The target is threonyl-tRNA synthetase from Actinomycetes, possibly a single domain of it.

Target sequence: MSNPIGYADRPGFHRSAAAWLAPTQLVILPISGTELPNAAALARRCARLGLRAQVVGPDRGGLGARIREARPVPYQAVIGAREASADHVAPRLRDGCRLDPQPVSDVIDRISALIAAHSTELWTDATS

Starting minibinder sequence: PISEAEFEEIVAADPELAARVQAKMERDGLTLANVWAEFDAGSGDDSDEFQEIKRLVLREIRAR

In silico complex, binder last:
């Protein structure tokens, strides 16, 4: 059963915004400083599509800590050295699902389409 | 400096280390490659959990 909504001072528990309403829709997580240029390029591509993205670099802490702090965000995109060299990203969904590395263009096009559709699902594999 | 393959071998060979790496992977939602990349790149993870993983990896390296 879901937790009761009696706790007004716990805003994140039952108040995670739908993906299309979220103030930040995608957090971009370069593993090290080496991937910062790739993360910045991804953020610019997102901005051109109207996706609200933020880069959270290794100066903000270890990868795990950054992932945990970004838990309310609908999407996360991890960029390690393999991803950067292939122009790929490993998407992570707020529901805990981790997707295989995929071309950046495919990921941001899919996220953009789902947001435009006001989808209640974070990801669909085939069409939408 | 160790390769990803050497890291994987070291983790597989030491049950205590394997359990700690698995727990970190589950807690943080990381792949083994992510954990190695943080170990190799010297990321900003200052947690006791990660420091213990580093200690055990270095101990295994010295034992070889």
């Amino acid at each position: 059963m879901s937790n009761p909504i009696g706790y007004a001072d716990r805003p994140g528990f039952h108040r995670s915004a739908a993906a299309w309403l979220a103030p930040t829709q995608l957090v971009i997580l370069p593993i090290s400083g080496t991937e910062l240029p790739n993360a910045a390029a991804l953020a610019r591509r997102c901005a051109r599509l109207g996706l609200r993205a933020q880069v959270v670099g290794p100066d903000r802490g270890g990868l795990g800590a950054r992932i945990r702090e970004a838990r309310p965000v609908p999407y996360q995109a991890v960029i390690g050295a393999r991803e950067a060299s292939a122009d790929h990203v490993a998407p992570r969904l707020r529901d805990g699902c981790r997707l295989d590395p995929q071309p950046v263009s495919d990921v941001i096009d899919r996220i953009s389409a789902l947001i435009a559709a006001h989808s209640t699902e974070l990801w669909t594999d085939a069409t939408s | 400096p160790i390769s990803e393959a050497e890291f994987e071998e070291i983790v597989a060979a030491d049950p205590e280390l394997a359990a700690r790496v698995q727990a970190k992977m589950e807690r943080d939602g990381l792949t083994l490659a992510n954990v190695w990349a943080e170990f190799d790149a010297g990321s900003g993870d200052d947690s006791d959990e990660f420091q213990e993983i580093k200690r055990l990896v270095l101990r295994e390296i010295r034992a070889r």

Every structure and outcome here is a computed prediction, and none has been checked by experiment.

## Design 1: position 29

The first replacement is G to D at position 29, in a binder loop. The starting design, our first template, has no reliable placement on the target, so the glycine has no contacts to describe. With D29, the binder likely ranks far above the template, and this design takes over that role. The aspartate forms salt bridges with target R92 and R98, plus a backbone hydrogen bond to R92. Pairing a carboxylate with these arginines probably anchors the binder.

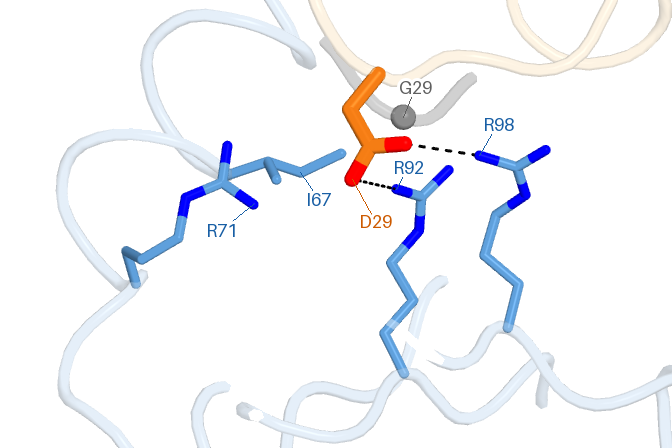
G to D at position 29 near target I67, R71, R92 and R98, with the old side chain gray, the new one orange and target residues blue. Only one of the repeated predictions is pictured each time, with dashes for its possible hydrogen bonds; the text counts only contacts that most of the models share.

## Design 2: position 28

Next comes D to Q at position 28, where the binder's second helix rests against target G64. This variant's affinity probably sinks below the template's. Glutamine still touches G64, so packing does not explain the drop. Losing a negative charge near target R68 may be responsible.

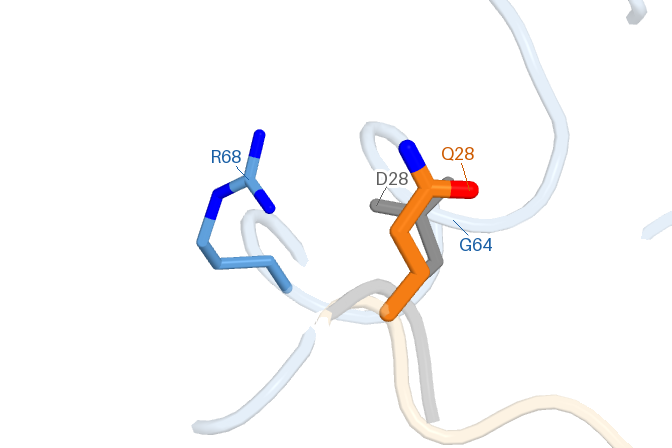
D to Q at position 28, with target G64 and R68.

## Design 3: positions 37 and 43

This design combines A to L at position 37, in the third helix, with S to V at position 43, in a loop. The alanine packs against target I31, which the serine only grazes. Grafting both onto the template is predicted to loosen its grip greatly. No dependable binding arrangement emerges, and either replacement could be the cause.

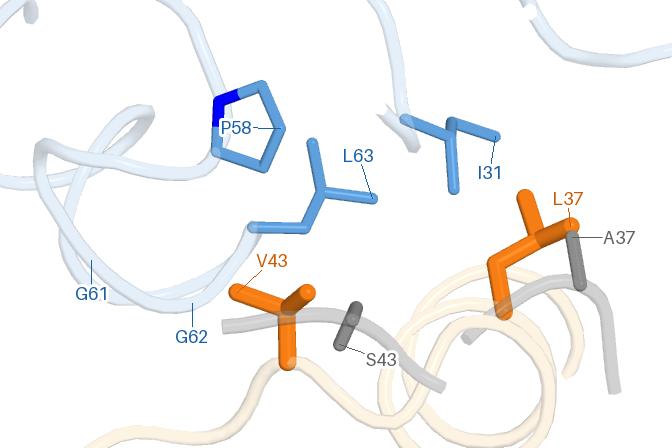
A to L at position 37 and S to V at position 43, with target I31, P58, G62 and L63.

## Design 4: position 29

The replacement is D to Q at position 29, whose aspartate pairs with target R92 and R98. With Q29, the binder likely ranks far below the template. Backbone hydrogen bonds reach both arginines, but the salt bridges vanish, and binder T31 stops packing against R98. Hydrogen bonding apparently cannot substitute for the charge pairing.

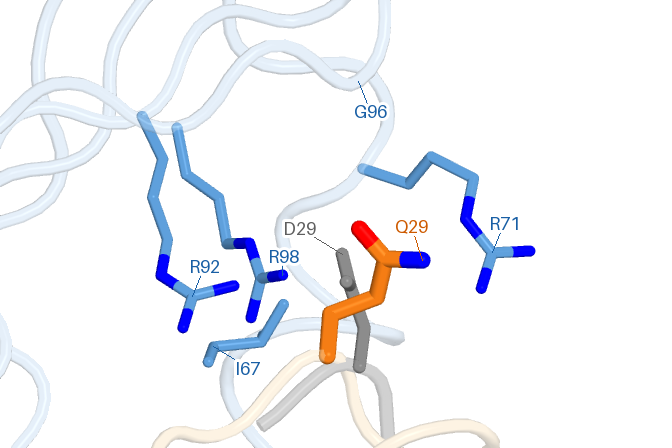
D to Q at position 29, with target R71, R92 and R98.

## Design 5: position 29

The same aspartate, bridging target R92 and R98, now undergoes D to E at position 29. The variant's affinity probably falls far below the template's. Glutamate makes backbone hydrogen bonds to those arginines, but its salt bridge goes to target R71, and binder T31 again loses R98. Charge alone seems insufficient: the extra methylene probably carries the carboxylate away from its original partners.

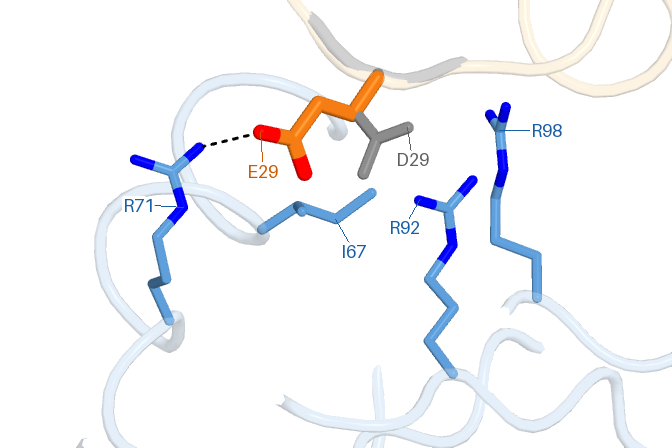
D to E at position 29, with target R71, R92 and R98.

## Design 6: position 44

Here the replacement is G to D at position 44, a binder loop residue that brushes target P58, G61 and G62. Grafting it onto the template is expected to weaken its grip sharply. The aspartate finds no lasting contact. Glycine permits close approaches and unusual backbone angles, and this loop may need either.

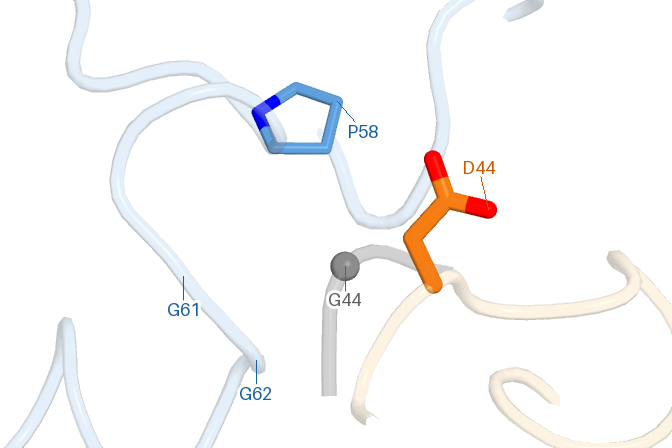
G to D at position 44, with target P58, G61 and G62.

## Design 7: positions 4 and 37

E to K at position 4 accompanies A to L at position 37. The glutamate, in the binder's first helix, forms a salt bridge with target R82, while the alanine touches target I31. With both replacements, the binder likely ranks far below the template. Its placement becomes uncertain. Lysine could repel R82, but L37 also appears in design 3, which fares similarly, so the charge reversal cannot be singled out.

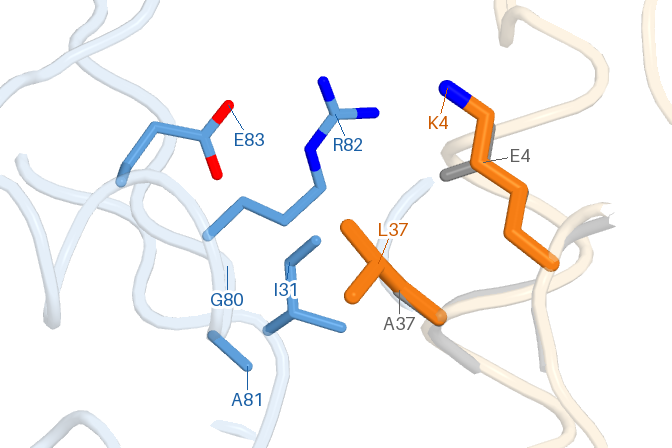
E to K at position 4 and A to L at position 37, laid onto the earlier design's pose, with target I31, R82 and E83.

## Design 8: position 45

This design makes D to I at position 45, a binder loop residue in faint contact with target G61 and G62. Its affinity probably drops below the template's. Isoleucine only skims G62, and such light contacts explain little. Aspartate's charge or its influence on loop shape may matter.

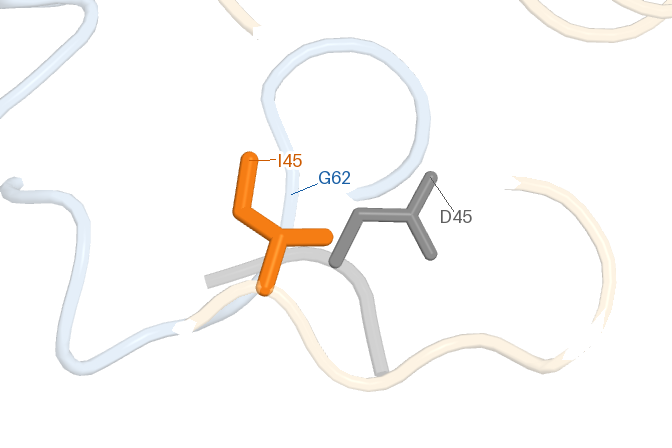
D to I at position 45, with target G62.

## Design 9: positions 28 and 34

The replacements are D to N at position 28 and N to E at position 34. The aspartate lies against target G64; the asparagine, in the third helix, packs against target L63 and hydrogen bonds to R92. Adding both to the template is predicted to loosen its grip severely. The binder has no trustworthy placement. Removing the charge at 28 could hurt, as could putting one beside the hydrophobic L63.

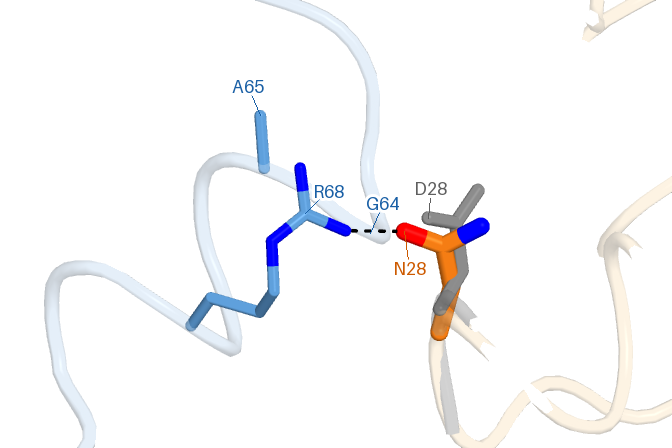
D to N at position 28, with target G64, A65 and R68.

## Design 10: positions 4 and 34

E to D at position 4 is paired with N to I at position 34. The old residues contact target R82 and target L63 and R92, respectively. With this pair, the binder likely ranks far below the template. No convincing complex emerges to explain why. The shorter acid and the branched isoleucine are both possible causes.

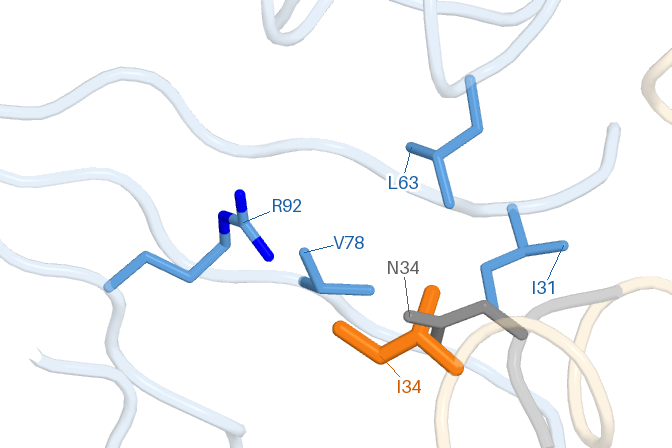
N to I at position 34, with target I31, L63, V78 and R92.

## Design 11: positions 30 and 37

This design has L to I at position 30, a loop residue touching target L63, and A to E at position 37, which touches target I31. Its affinity probably rises above the template's, and it becomes the new template.

Binder I30 keeps the L63 contact. E37 packs against target I31 and G80 and hydrogen bonds to the A81 backbone, though it approaches the negative E35 and E83. Elsewhere, binder R27 nears the like-charged target R68, while binder T31 and N34 lose their links to target R98 and R92. The new hydrogen bond may outweigh these costs, but neither replacement is tested alone.

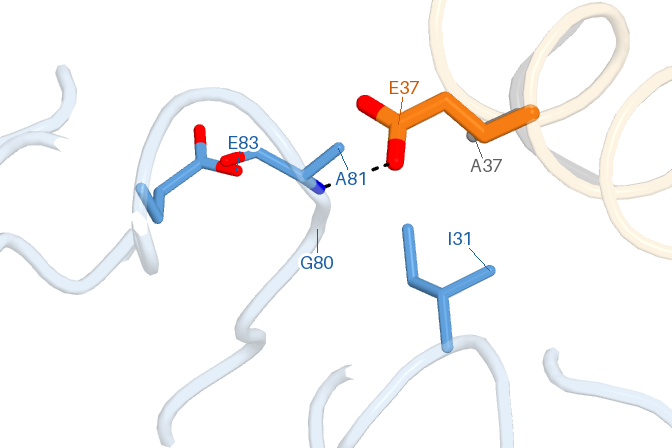
A to E at position 37, with target I31, G80, A81 and E83.

## Design 12: positions 4 and 43

Here E to H at position 4 joins S to H at position 43. The glutamate pairs with target R82, while the serine has no persistent contact in this template. Grafting in both histidines is expected to loosen the grip greatly. The binder's position is no longer well defined. A lost salt bridge or a crowded loop could each account for this.

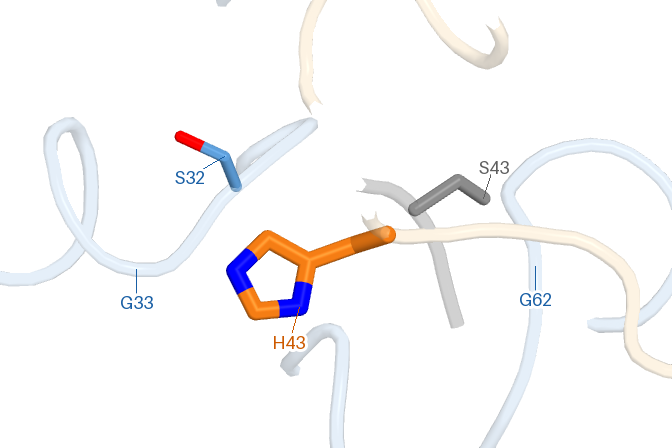
S to H at position 43, with target S32, G33 and G62.

## Design 13: position 34

The replacement is N to F at position 34, where asparagine now only packs against target L63. With F34, the binder likely ranks alongside the template, which stays in place. The ring reaches target I31, L63, V78, E83 and A90, while binder E37 gains packing on target A81 and binder S43 on target I31. This largely hydrophobic patch seems to accept a ring, yet broader contact brings no clear predicted gain.

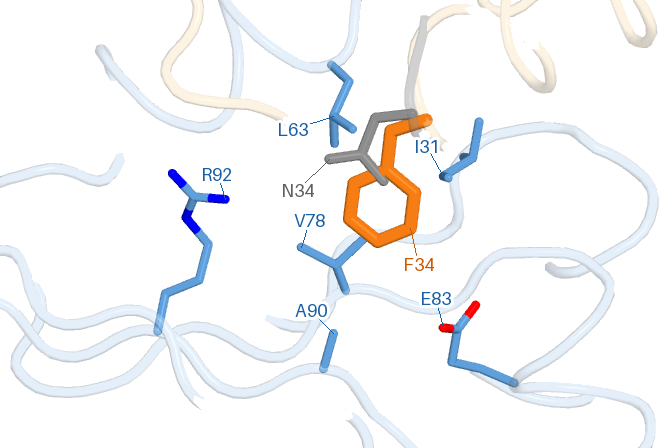
N to F at position 34, with target I31, L63, V78, E83 and A90.

## Design 14: position 45

Next is D to N at position 45, where aspartate lightly touches target G62. The variant's affinity probably sinks far below the template's. Asparagine packs against G62, and binder E37 no longer sits close to target E35; neither change explains the loss. Both asparagine and isoleucine remove the charge at 45, suggesting that it matters even without a visible salt bridge.

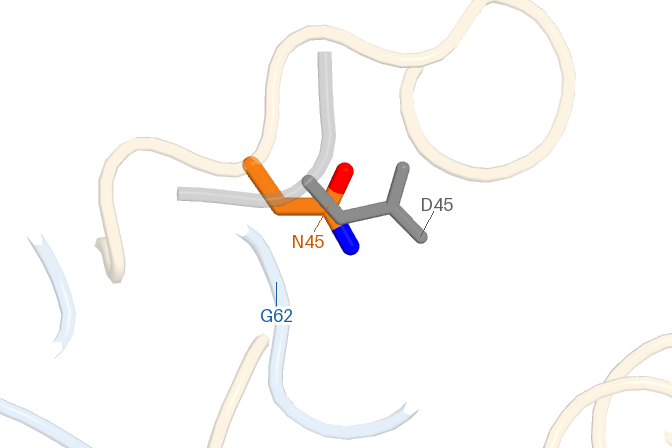
D to N at position 45, with target G62.

## Design 15: position 37

This design makes E to R at position 37. The glutamate touches target I31 and G80 and hydrogen bonds to the A81 backbone, close to the acidic E35 and E83. Grafting arginine onto the template is predicted to weaken its grip drastically. No reliable placement remains, despite the seemingly complementary charge. Arginine may be too large, and its side chain cannot accept a hydrogen bond as glutamate's can.

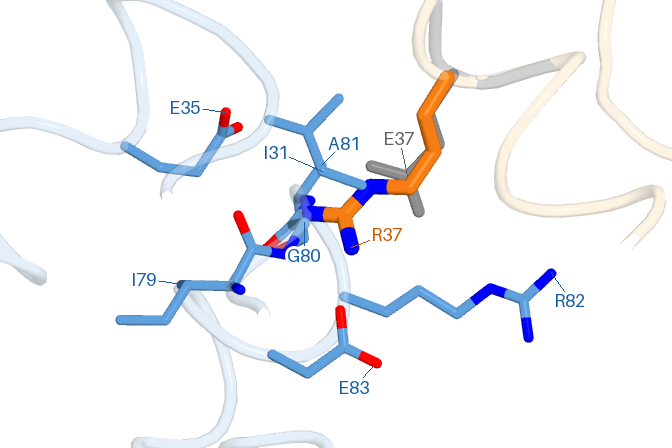
E to R at position 37, laid onto the earlier design's pose, with target I31, E35, A81 and E83.

## Design 16: positions 27 and 34

R to Y at position 27 is combined with N to F at position 34. The arginine, in the second helix, makes a backbone hydrogen bond to target R68 while facing its positive charge; the asparagine touches target L63. With both replacements, the binder likely ranks above the template, and this design succeeds it.

Y27 keeps the hydrogen bond and packs against R68, while F34 contacts target I31, L63 and V78. Binder E37 gains packing on target A81. Binder G44 forms a backbone-to-backbone hydrogen bond with target G62, against which binder D45 now rests. Since F34 alone makes little difference in design 13, the gain probably comes from tyrosine relieving the repulsion, perhaps in cooperation with F34.

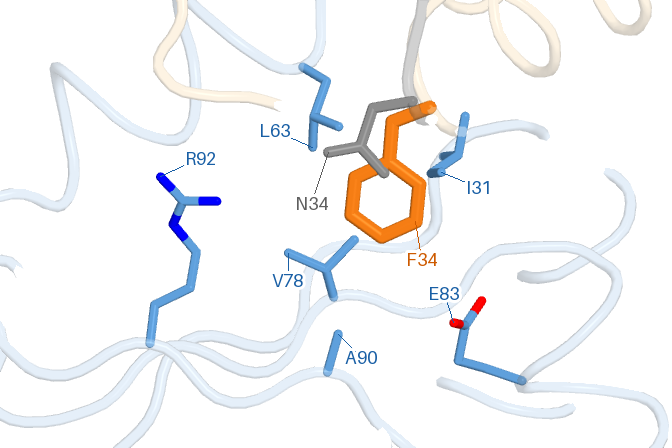
N to F at position 34, with target I31, L63, V78 and A90.

## Design 17: positions 31 and 43

The loop replacements here are T to G at position 31 and S to F at position 43. The threonine grazes target R98, and the serine packs against target I31. This variant's affinity probably falls far below the template's. Binder G31 still grazes R98, but F43 contacts target P58 instead of I31. Binder D29 gains a backbone hydrogen bond to R98, while binder D45 loses target G62. The ring may displace its loop, or glycine may make the other loop too flexible.

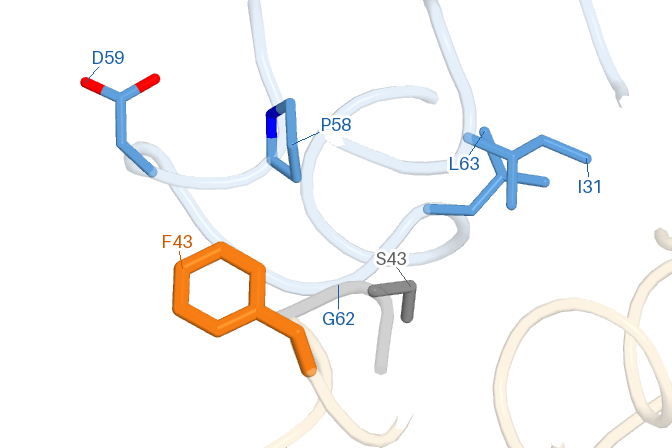
S to F at position 43, with target I31, P58, G62 and L63.

## Design 18: positions 4 and 30

E to D at position 4 comes with I to M at position 30. The old residues pair with target R82 and pack against target L63, respectively. Grafting both onto the template is expected to loosen its grip greatly. Both contacts survive, although binder D45 loses target G62. The contacts do not adequately explain so large a drop, and neither replacement can be blamed individually.

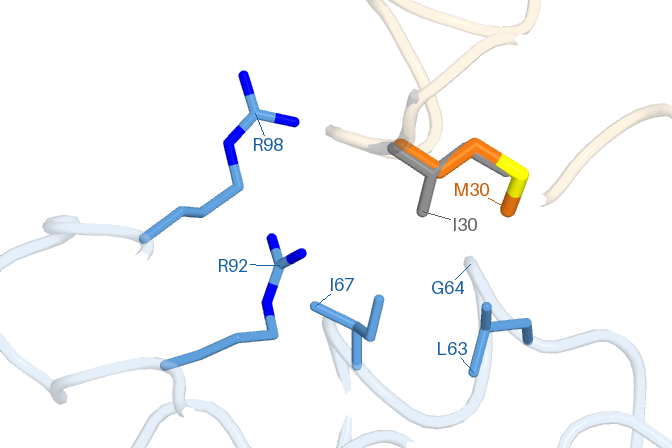
I to M at position 30, with target L63, G64, I67 and R92.

## What this target wants

The best overall is design 16, predicted to bind far better than the start, with a confidently modelled interface. It carries forward Y27, D29, I30, F34 and E37.

Final sequence: PISEAEFEEIVAADPELAARVQAKMEYDDITLAFVWEEFDAGSGDDSDEFQEIKRLVLREIRAR

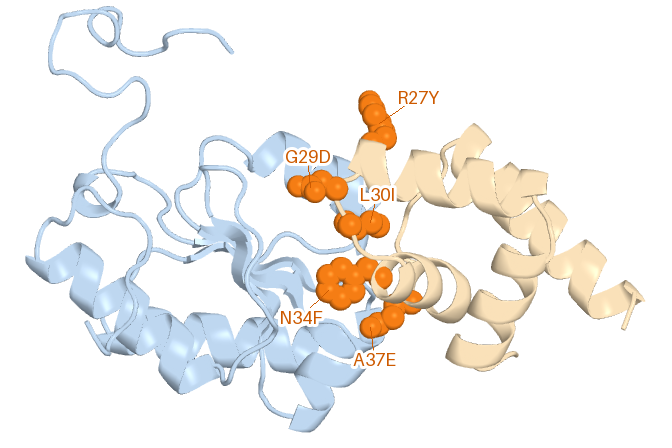
The final complex, with the target pale blue, the binder pale orange and side chains that differ from the start as orange spheres.

The predictions most clearly favor aspartate at binder position 29, with the charge and length to pair with target R92 and R98. They also favor retaining binder D28, which forms a salt bridge with target R68 in the final complex, and placing an uncharged ring such as Y27 against that arginine. Binder E4 pairs with target R82, though it is never varied alone.

Binder I30 and F34 supply hydrophobic packing around target L63, without either showing an independent benefit. Glutamates at binder positions 37 and 38 hydrogen bond to the backbones of target A81 and L63, respectively. In the binder loop beside target I31 and G62, the models favor keeping the small S43, glycine at 44 and a negative charge at 45.

The predictions argue against lengthening D29, neutralizing D28, D29 or D45, and putting aspartate at 44 or arginine at 37. Leucine at 37 and larger residues at 43 also look risky, although that evidence comes only from paired replacements.